The target was the tail assembly chaperone from Stappiaceae.

Target sequence: MSQKTTPVELTLEEPVEHGGKTFDKLTFARKRKVRDLVAADDYKSILQKTGAVYASMAGVPAEVILDLDADDYANLEEQVAPLMGKSWEDVKMGFLTEEAASYGMQTAVQAELAKRAKASD

Starting binder sequence: SNLTPSQQRVLDDLRELIREQLKDLSVEAARAGVVGVARTFGQEEKAREAERAELESTAEAAELIVEVVRAML

A model of the two together, with the target as the first chain:
């Protein structure tokens, strides 16, 4: 049974300026959807990916979430947790493992190519 | 030891992925990967250990990358 939507409204203690607009409130009116995870595809780090998901749900640019005061961000995570679903912590862990794999592979491949280039000299 | 079952599954999936991706590289290249991940996550001690480690296989390097991620949990 779907719950009635009760918007999670977060009034920011430190408003964020972005694009000539002041953001002093964030509204989360729905549960996380697959579309919100697509927003994370534009970023590599766990923090940027996580922030992009929150931004997609709130209908704001990701920069607004990334520029939040740290205490406002902590409050955001606490308040929106019921909307994120049981899998959200696992999704964030997936972002972490993606970040680790990406940096490990990129570094290893670059070192291998450099080694092979020296061997051909 | 204090991981949830789903956390353990994610780490197991990461281990398999990393092992497959590193298997055709030199051990020296795999070591660079471990150092890179460790430093990216601010684990300088693990990075230094990786630089010193006697790695006999890329599978050992993959285990070290998994340990870096485990330490973040």
């Amino acid at each position: 049974m779907s719950q009635k939507t009760t918007p999670v409204e977060l009034t920011l203690e430190e408003p964020v300026e972005h694009g000539g607009k002041t953001f002093d409130k964030l509204t989360f009116a729905r549960k996380r959807k697959v579309r919100d995870l697509v927003a994370a595809d534009d970023y590599k780090s766990i923090l940027q990916k996580t922030g992009a998901v929150y931004a997609s749900m709130a209908g704001v640019p990701a920069e607004v979430i990334l520029d939040l005061d740290a205490d406002d961000y902590a409050n955001l995570e606490e308040q929106v947790a019921p909307l994120m679903g049981k899998s959200w912590e696992d999704v964030k862990m997936g972002f972490l493992t993606e970040e680790a794999a990406s940096y490990g592979m990129q570094t290893a491949v670059q070192a291998e190519l450099a080694k092979r280039a020296k061997a051909s000299d | 030891s204090n991981l949830t079952p789903s956390q353990q599954r994610v780490l197991d999936d990461l281990r398999e992925l990393i092992r497959e991706q590193l298997k055709d590289l030199s051990v020296e290249a795999a070591r660079a990967g471990v150092v890179g991940v460790a430093r990216t996550f601010g684990q300088e001690e693990k990075a230094r250990e990786a630089e010193r480690a006697e790695l006999e296989s890329t599978a050992e390097a993959a285990e070290l990358i998994v340990e870096v991620v485990r330490a973040m949990l």

All structures and binding outcomes described here were computed predictions, not experimental measurements.

The first round changed binder glutamine 7 to tyrosine, in helix 1, and the variant scored below the starting design. Neither could be placed reliably on the target, so no contacts explained the difference. The starting design remained the current lead.

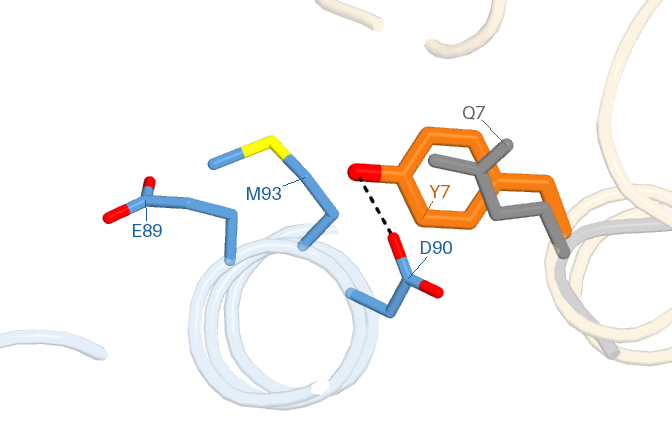
Glutamine 7 to tyrosine, with the old side chain in gray, the new one in orange, and target Glu89, Asp90 and Met93 in blue. In every panel, a dashed line is a polar contact in that particular model; a bond that most other predictions lack is treated as absent in the text.

Changing phenylalanine 41 to lysine, in helix 2, made binding less likely by the model. An aromatic ring had given way to a flexible, charged chain, but with both poses uncertain the cause stayed open.

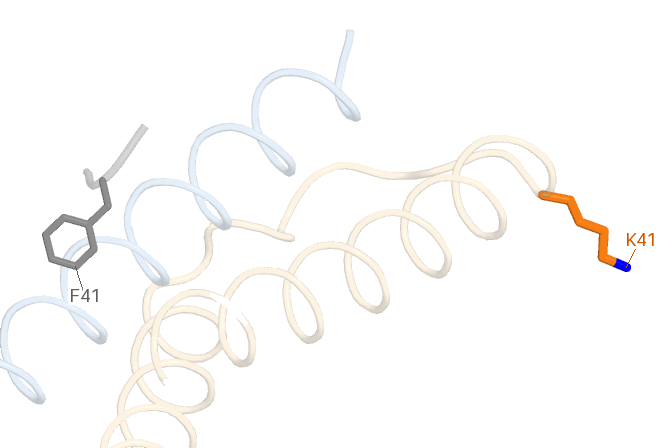
Phenylalanine 41 to lysine, with no target residue near enough to be drawn.

Glycine 33 to tyrosine in helix 2, paired with methionine 72 to glutamate in helix 4, also scored below the starting design. No dependable pose emerged, and the effects of added bulk and added charge could not be separated.

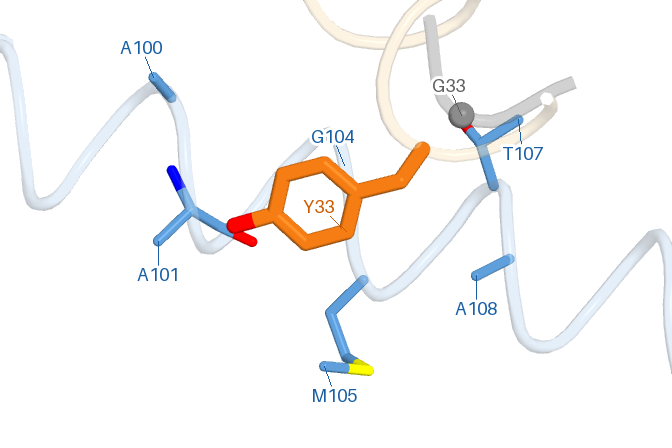
Glycine 33 to tyrosine, with target residues including Gly104, Thr107 and Ala108.

With valine 10 to arginine, in helix 1, the design scored far above the start and became the current lead. The binder now took a defined position. Its Arg10 formed a salt bridge with target Asp90, hydrogen-bonded to that residue's backbone, and lay against target Met93 and Gly94. Arginine probably suited this patch because its long stem could cover nonpolar surface while its charged tip reached the acid.

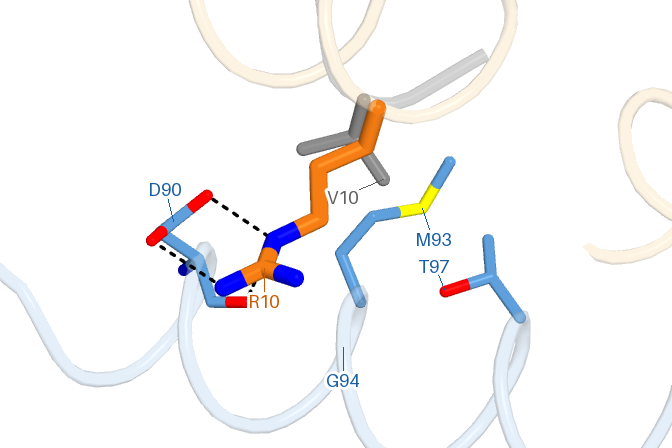
Valine 10 to arginine, with target Asp90, Met93, Gly94 and Thr97.

The next round, alanine 29 to phenylalanine in helix 2, scored far below the current lead. The alanine methyl had rested against target Ala111 and Glu112, and with a ring in its place the model no longer settled on a pose. The helices probably approached too closely here to admit so large a group.

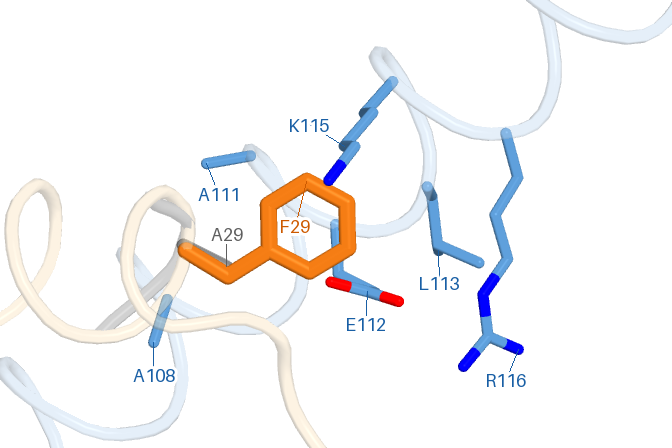
Alanine 29 to phenylalanine, with target residues including Ala108, Ala111, Glu112 and Lys115.

Leucine 11 to valine, in helix 1, left the design far less likely to bind, by the model. Binder Leu11 had packed against target Met93, whereas the variant had no reliable placement. Although also hydrophobic, valine is shorter and branches next to the backbone, so it may have both fallen short of the methionine and weakened the helix.

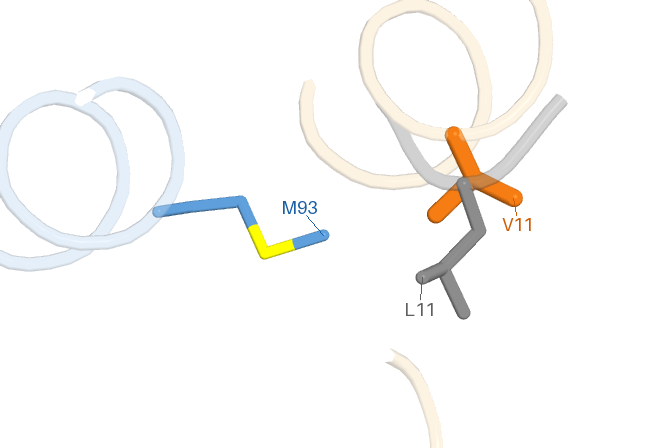
Leucine 11 to valine, beside target Met93.

A turn along the same helix, leucine 14 to alanine scored far below the current lead. The leucine had spanned target Thr97 and Ala101, and the defined pose disappeared with it. These small target residues presumably left a hollow that a methyl group could not fill.

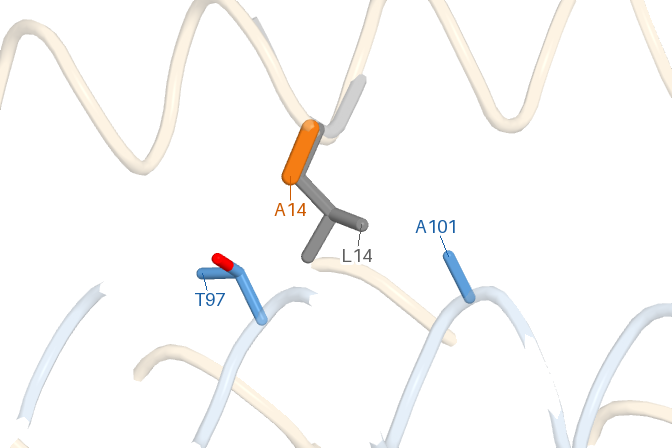
Leucine 14 to alanine, with target Thr97 and Ala101.

One round combined glutamine 21 to phenylalanine in helix 1, aspartate 24 to glutamate in the following loop, and methionine 72 to tryptophan in helix 4; it scored below the current lead. Phe21 kept the glutamine's contact with target Met105 and added Val109, while Trp72 kept the methionine's contact with target Leu96 and added Ile46. Glu24 lost the aspartate's faint touch on target Arg116. Elsewhere, binder Gln7 gained packing against target Met93, and binder Leu17 and Ile18 against target Met105. The broader contact did not explain the decline, and no single replacement could be blamed.

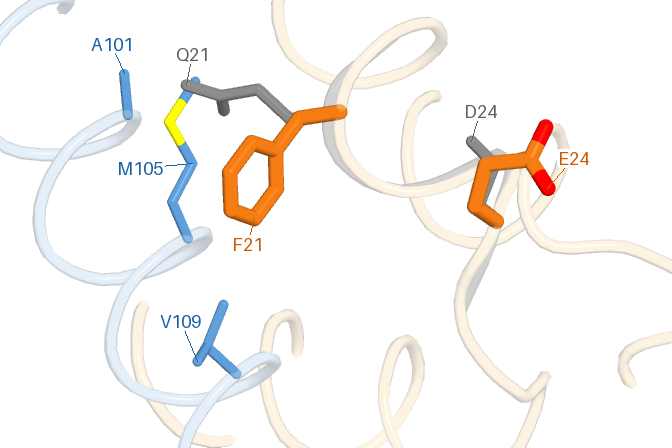
Glutamine 21 to phenylalanine and aspartate 24 to glutamate, with target Ala101, Met105 and Val109.

Arginine 10 to asparagine, glycine 33 to phenylalanine and valine 69 to aspartate together made predicted binding far less likely. In the current lead, Arg10 paired with target Asp90, Gly33 skimmed target Gly104, Thr107 and Ala108, and Val69 in helix 4 rested on target Leu96. The variant could not be placed with confidence. A lost salt bridge, crowding and a charge against a hydrophobic residue were all plausible causes.

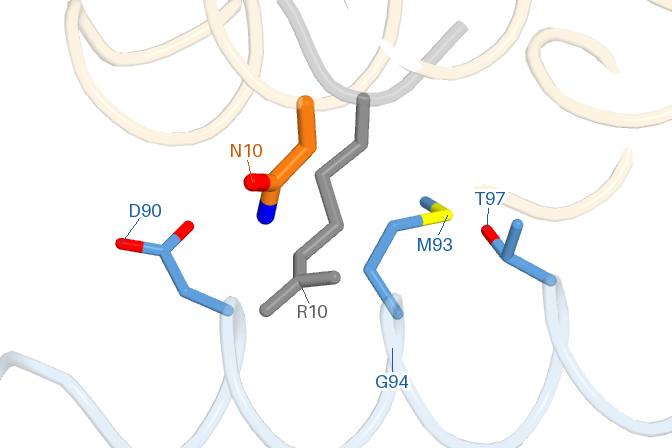
Arginine 10 to asparagine, with target Asp90, Met93, Gly94 and Thr97.

Made alone, arginine 10 to isoleucine scored below the current lead. The binder kept a defined pose, with Ile10 against target Met93 and Thr97, and binder Gln7 also meeting Met93. The bonds to target Asp90 and the contact with Gly94 were gone, however. Hydrophobic packing apparently supplied only part of what arginine offered, though isoleucine held a pose where the smaller valine had not.

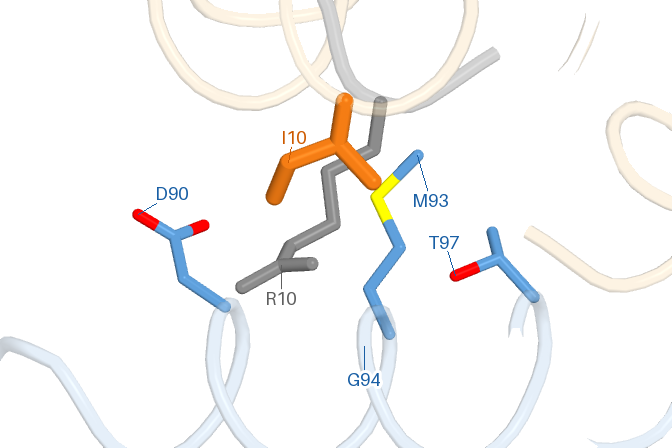
Arginine 10 to isoleucine, with target Asp90, Met93, Gly94 and Thr97.

When leucine 14 to glycine was combined with alanine 32 to serine in helix 2, the variant scored far below the current lead. Leu14 had covered target Thr97 and Ala101, while Ala32 had only grazed target Thr107 and Ala111; afterward the pose was unresolved. The earlier alanine variant suggested that losing Leu14 could suffice, although the serine's share was unknown.

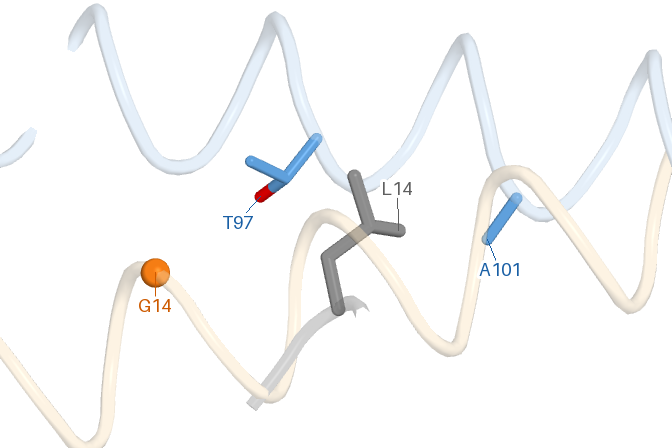
Leucine 14 to glycine, with target Thr97 and Ala101.

Leucine 17 to arginine and isoleucine 18 to leucine, both in helix 1, made the design more likely to bind by the model, and both entered the current lead. Leu17 had scarcely reached target Ala101, but Arg17 packed against it and formed a salt bridge with target Glu98. Leu18 met Ala101 as the isoleucine had. The new charge pair offered one explanation, but this round did not isolate it.

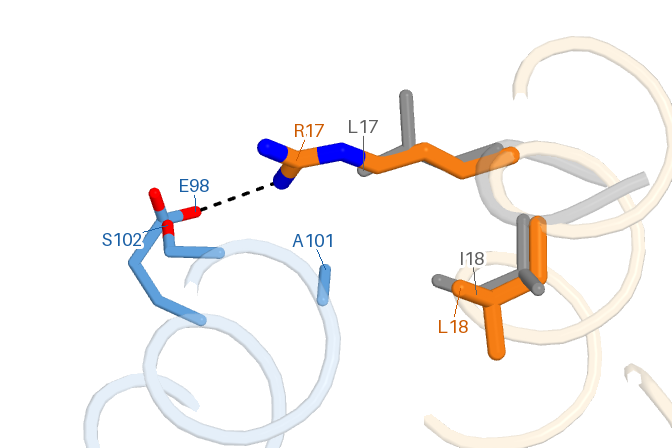
Leucine 17 to arginine and isoleucine 18 to leucine, with target Glu98, Ala101 and Ser102.

A variant carrying glutamine 21 to tyrosine and phenylalanine 41 to asparagine scored far below the new lead. Gln21 had lain against target Met105, and Phe41 across target Leu96, Glu99 and Ala100. No trustworthy pose survived. Losing the ring's broad nonpolar face was a reasonable suspect, consistent with the earlier lysine result, though the tyrosine may also have contributed.

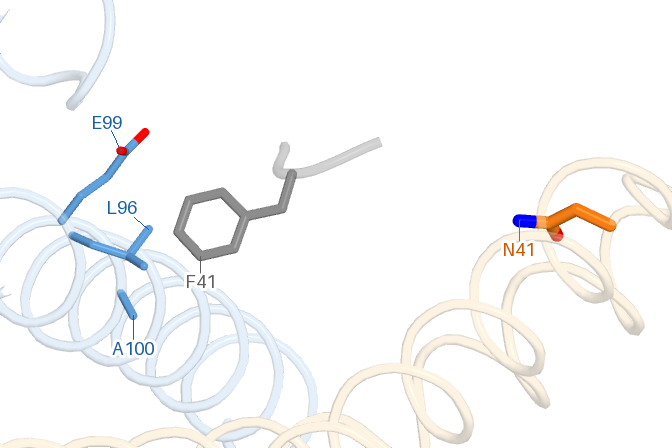
Phenylalanine 41 to asparagine, with target Leu96, Glu99 and Ala100.

Arginine 17 to methionine scored about level with the current lead, which kept its arginine. Met17 gave up the salt bridge to target Glu98 and only brushed Ala101. That bridge therefore seemed to matter little, and the earlier gain may have come from Leu18 or from having a long, flexible chain at position 17.

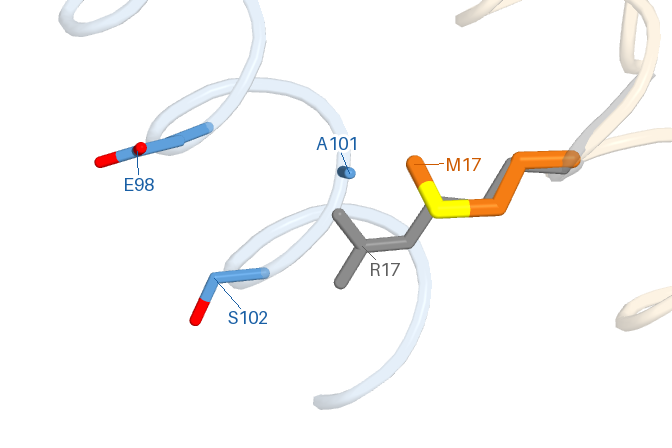
Arginine 17 to methionine, with target Glu98, Ala101 and Ser102.

Serine 6 to asparagine in helix 1, with glycine 36 to alanine and threonine 40 to arginine in helix 2, scored above the current lead, and all three were carried forward. Ala36 turned the glycine's marginal contact with target Tyr103 and Thr107 into packing. Arg40 lay against Tyr103, as the threonine had, and added a salt bridge to target Glu99. Asn6 lost the serine's hydrogen bond to target Asp90 and barely reached it. The changes in helix 2 plausibly outweighed that loss, but none was tested alone.

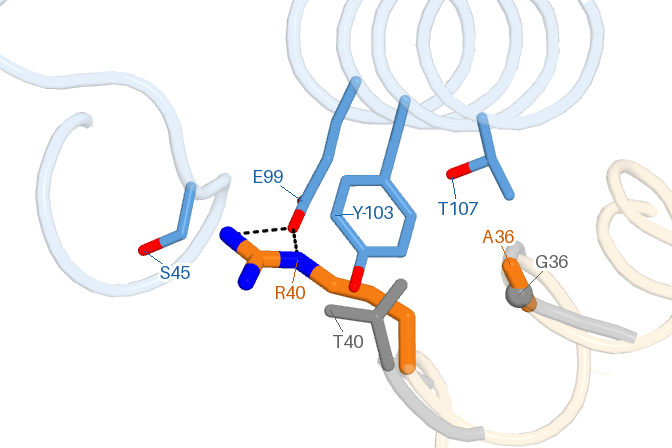
Threonine 40 to arginine and glycine 36 to alanine, with target Ser45, Glu99, Tyr103 and Thr107.

After alanine 32 to arginine and glycine 33 to valine, the model judged binding far less likely. Arg32 found no steady partner, where alanine had lightly touched target Thr107 and Ala111. Val33 pressed on target Gly104, Thr107 and Ala108, which glycine had only skimmed. Binder Leu14 gained contact with target Ala100, and binder Gln21 a hydrogen bond to the backbone of target Ala101. However, binder Leu18 left Ala101, and the binder's loop residues Leu25 and Ser26 lost their packing and backbone hydrogen bond to target Glu112. The valine may have acted as a wedge, although a role for the arginine could not be excluded.

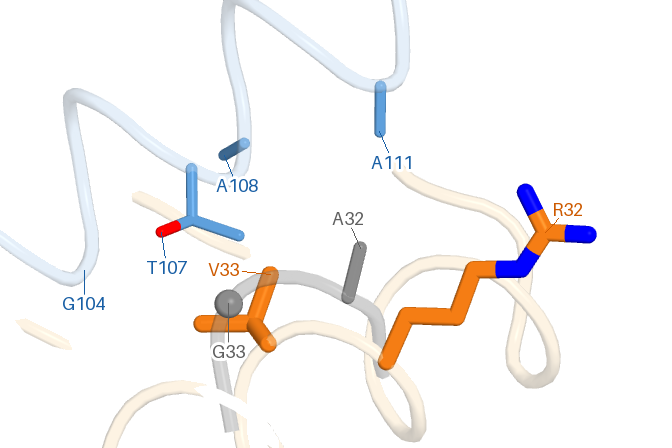
Glycine 33 to valine and alanine 32 to arginine, with target Gly104, Thr107, Ala108 and Ala111.

Leucine 18 to asparagine, alanine 30 to isoleucine and glycine 33 to aspartate together scored far below the current lead. Leu18 had packed against target Ala101, while Ala30 and Gly33 in helix 2 had just reached the surface around target Ala108. The variant's placement was uncertain. Polar groups against a largely nonpolar surface, or extra bulk where the helices met, could have been responsible.

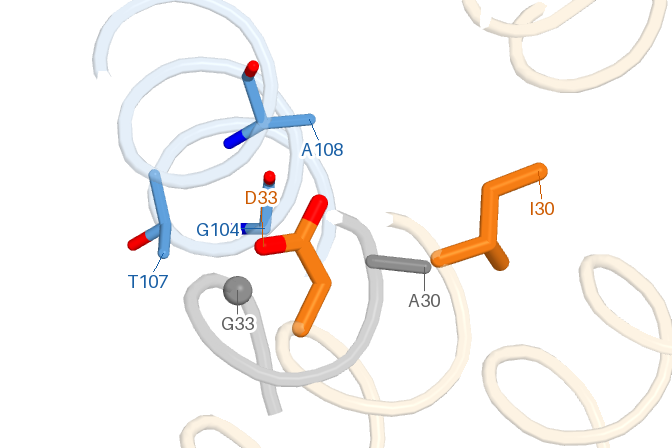
Glycine 33 to aspartate and alanine 30 to isoleucine, with target Gly104, Thr107 and Ala108.

Isoleucine 65 to methionine, in helix 4, left the predicted likelihood of binding essentially unchanged and was not kept. The isoleucine had grazed target Ala100, whereas methionine packed against target Gly104. The position appeared to accept either hydrophobic chain.

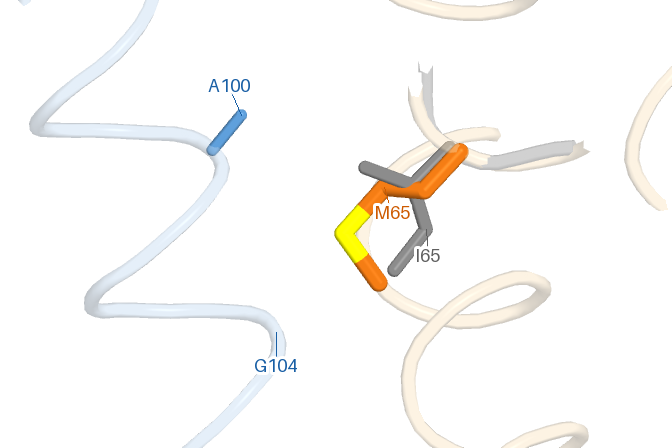
Isoleucine 65 to methionine, with target Ala100 and Gly104.

The best design of the series scored far above the start and had a confidently predicted interface. It differed from the start by carrying Asn6, Arg10, Arg17, Leu18, Ala36 and Arg40.

Final binder sequence: SNLTPNQQRRLDDLRERLREQLKDLSVEAARAGVVAVARRFGQEEKAREAERAELESTAEAAELIVEVVRAML

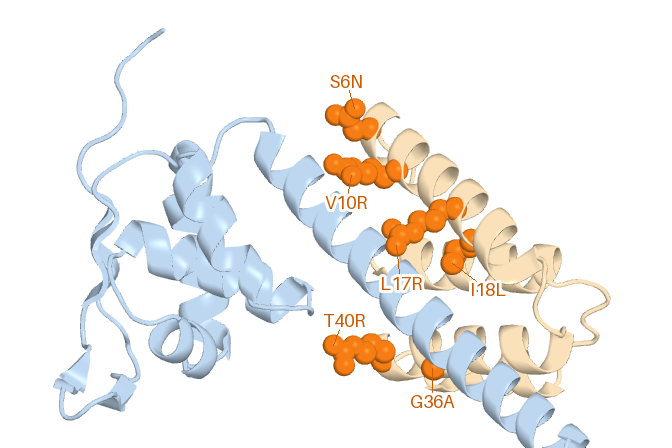
The final complex, with the target in pale blue, the binder in pale orange, and side chains that differ from the start as orange spheres.

Against this target, the predictions favored a close hydrophobic fit along a helical surface, supported by well-placed positive charges. The clearest preferences lay in binder helix 1: arginine at position 10 for target Asp90, leucine at 11 for target Met93, and leucine at 14 for target Thr97 and Ala101. Binder Leu18 also covered Ala101. Position 17 accepted arginine or methionine, and its salt bridge was absent from the final model.

In helix 2, the favored design set Ala36, Val37, Arg40 and Phe41 against the target stretch from Leu96 to Thr107, with Arg40 pairing with target Glu99, though the evidence here came mostly from combined replacements. Binder Val69 and Met72 added nonpolar cover for target Leu96. At the other end of the site, binder Leu25 and Ser26 held target Glu112, and binder Glu28 paired with target Lys115.

Where the helices came closest, the predictions favored small residues: alanine at binder position 29 and probably glycine at 33, since every variant that replaced it scored lower, though always alongside other changes. They argued against adding bulk there, shortening Leu11 or Leu14, giving up Arg10, or exchanging Phe41 for a polar side chain.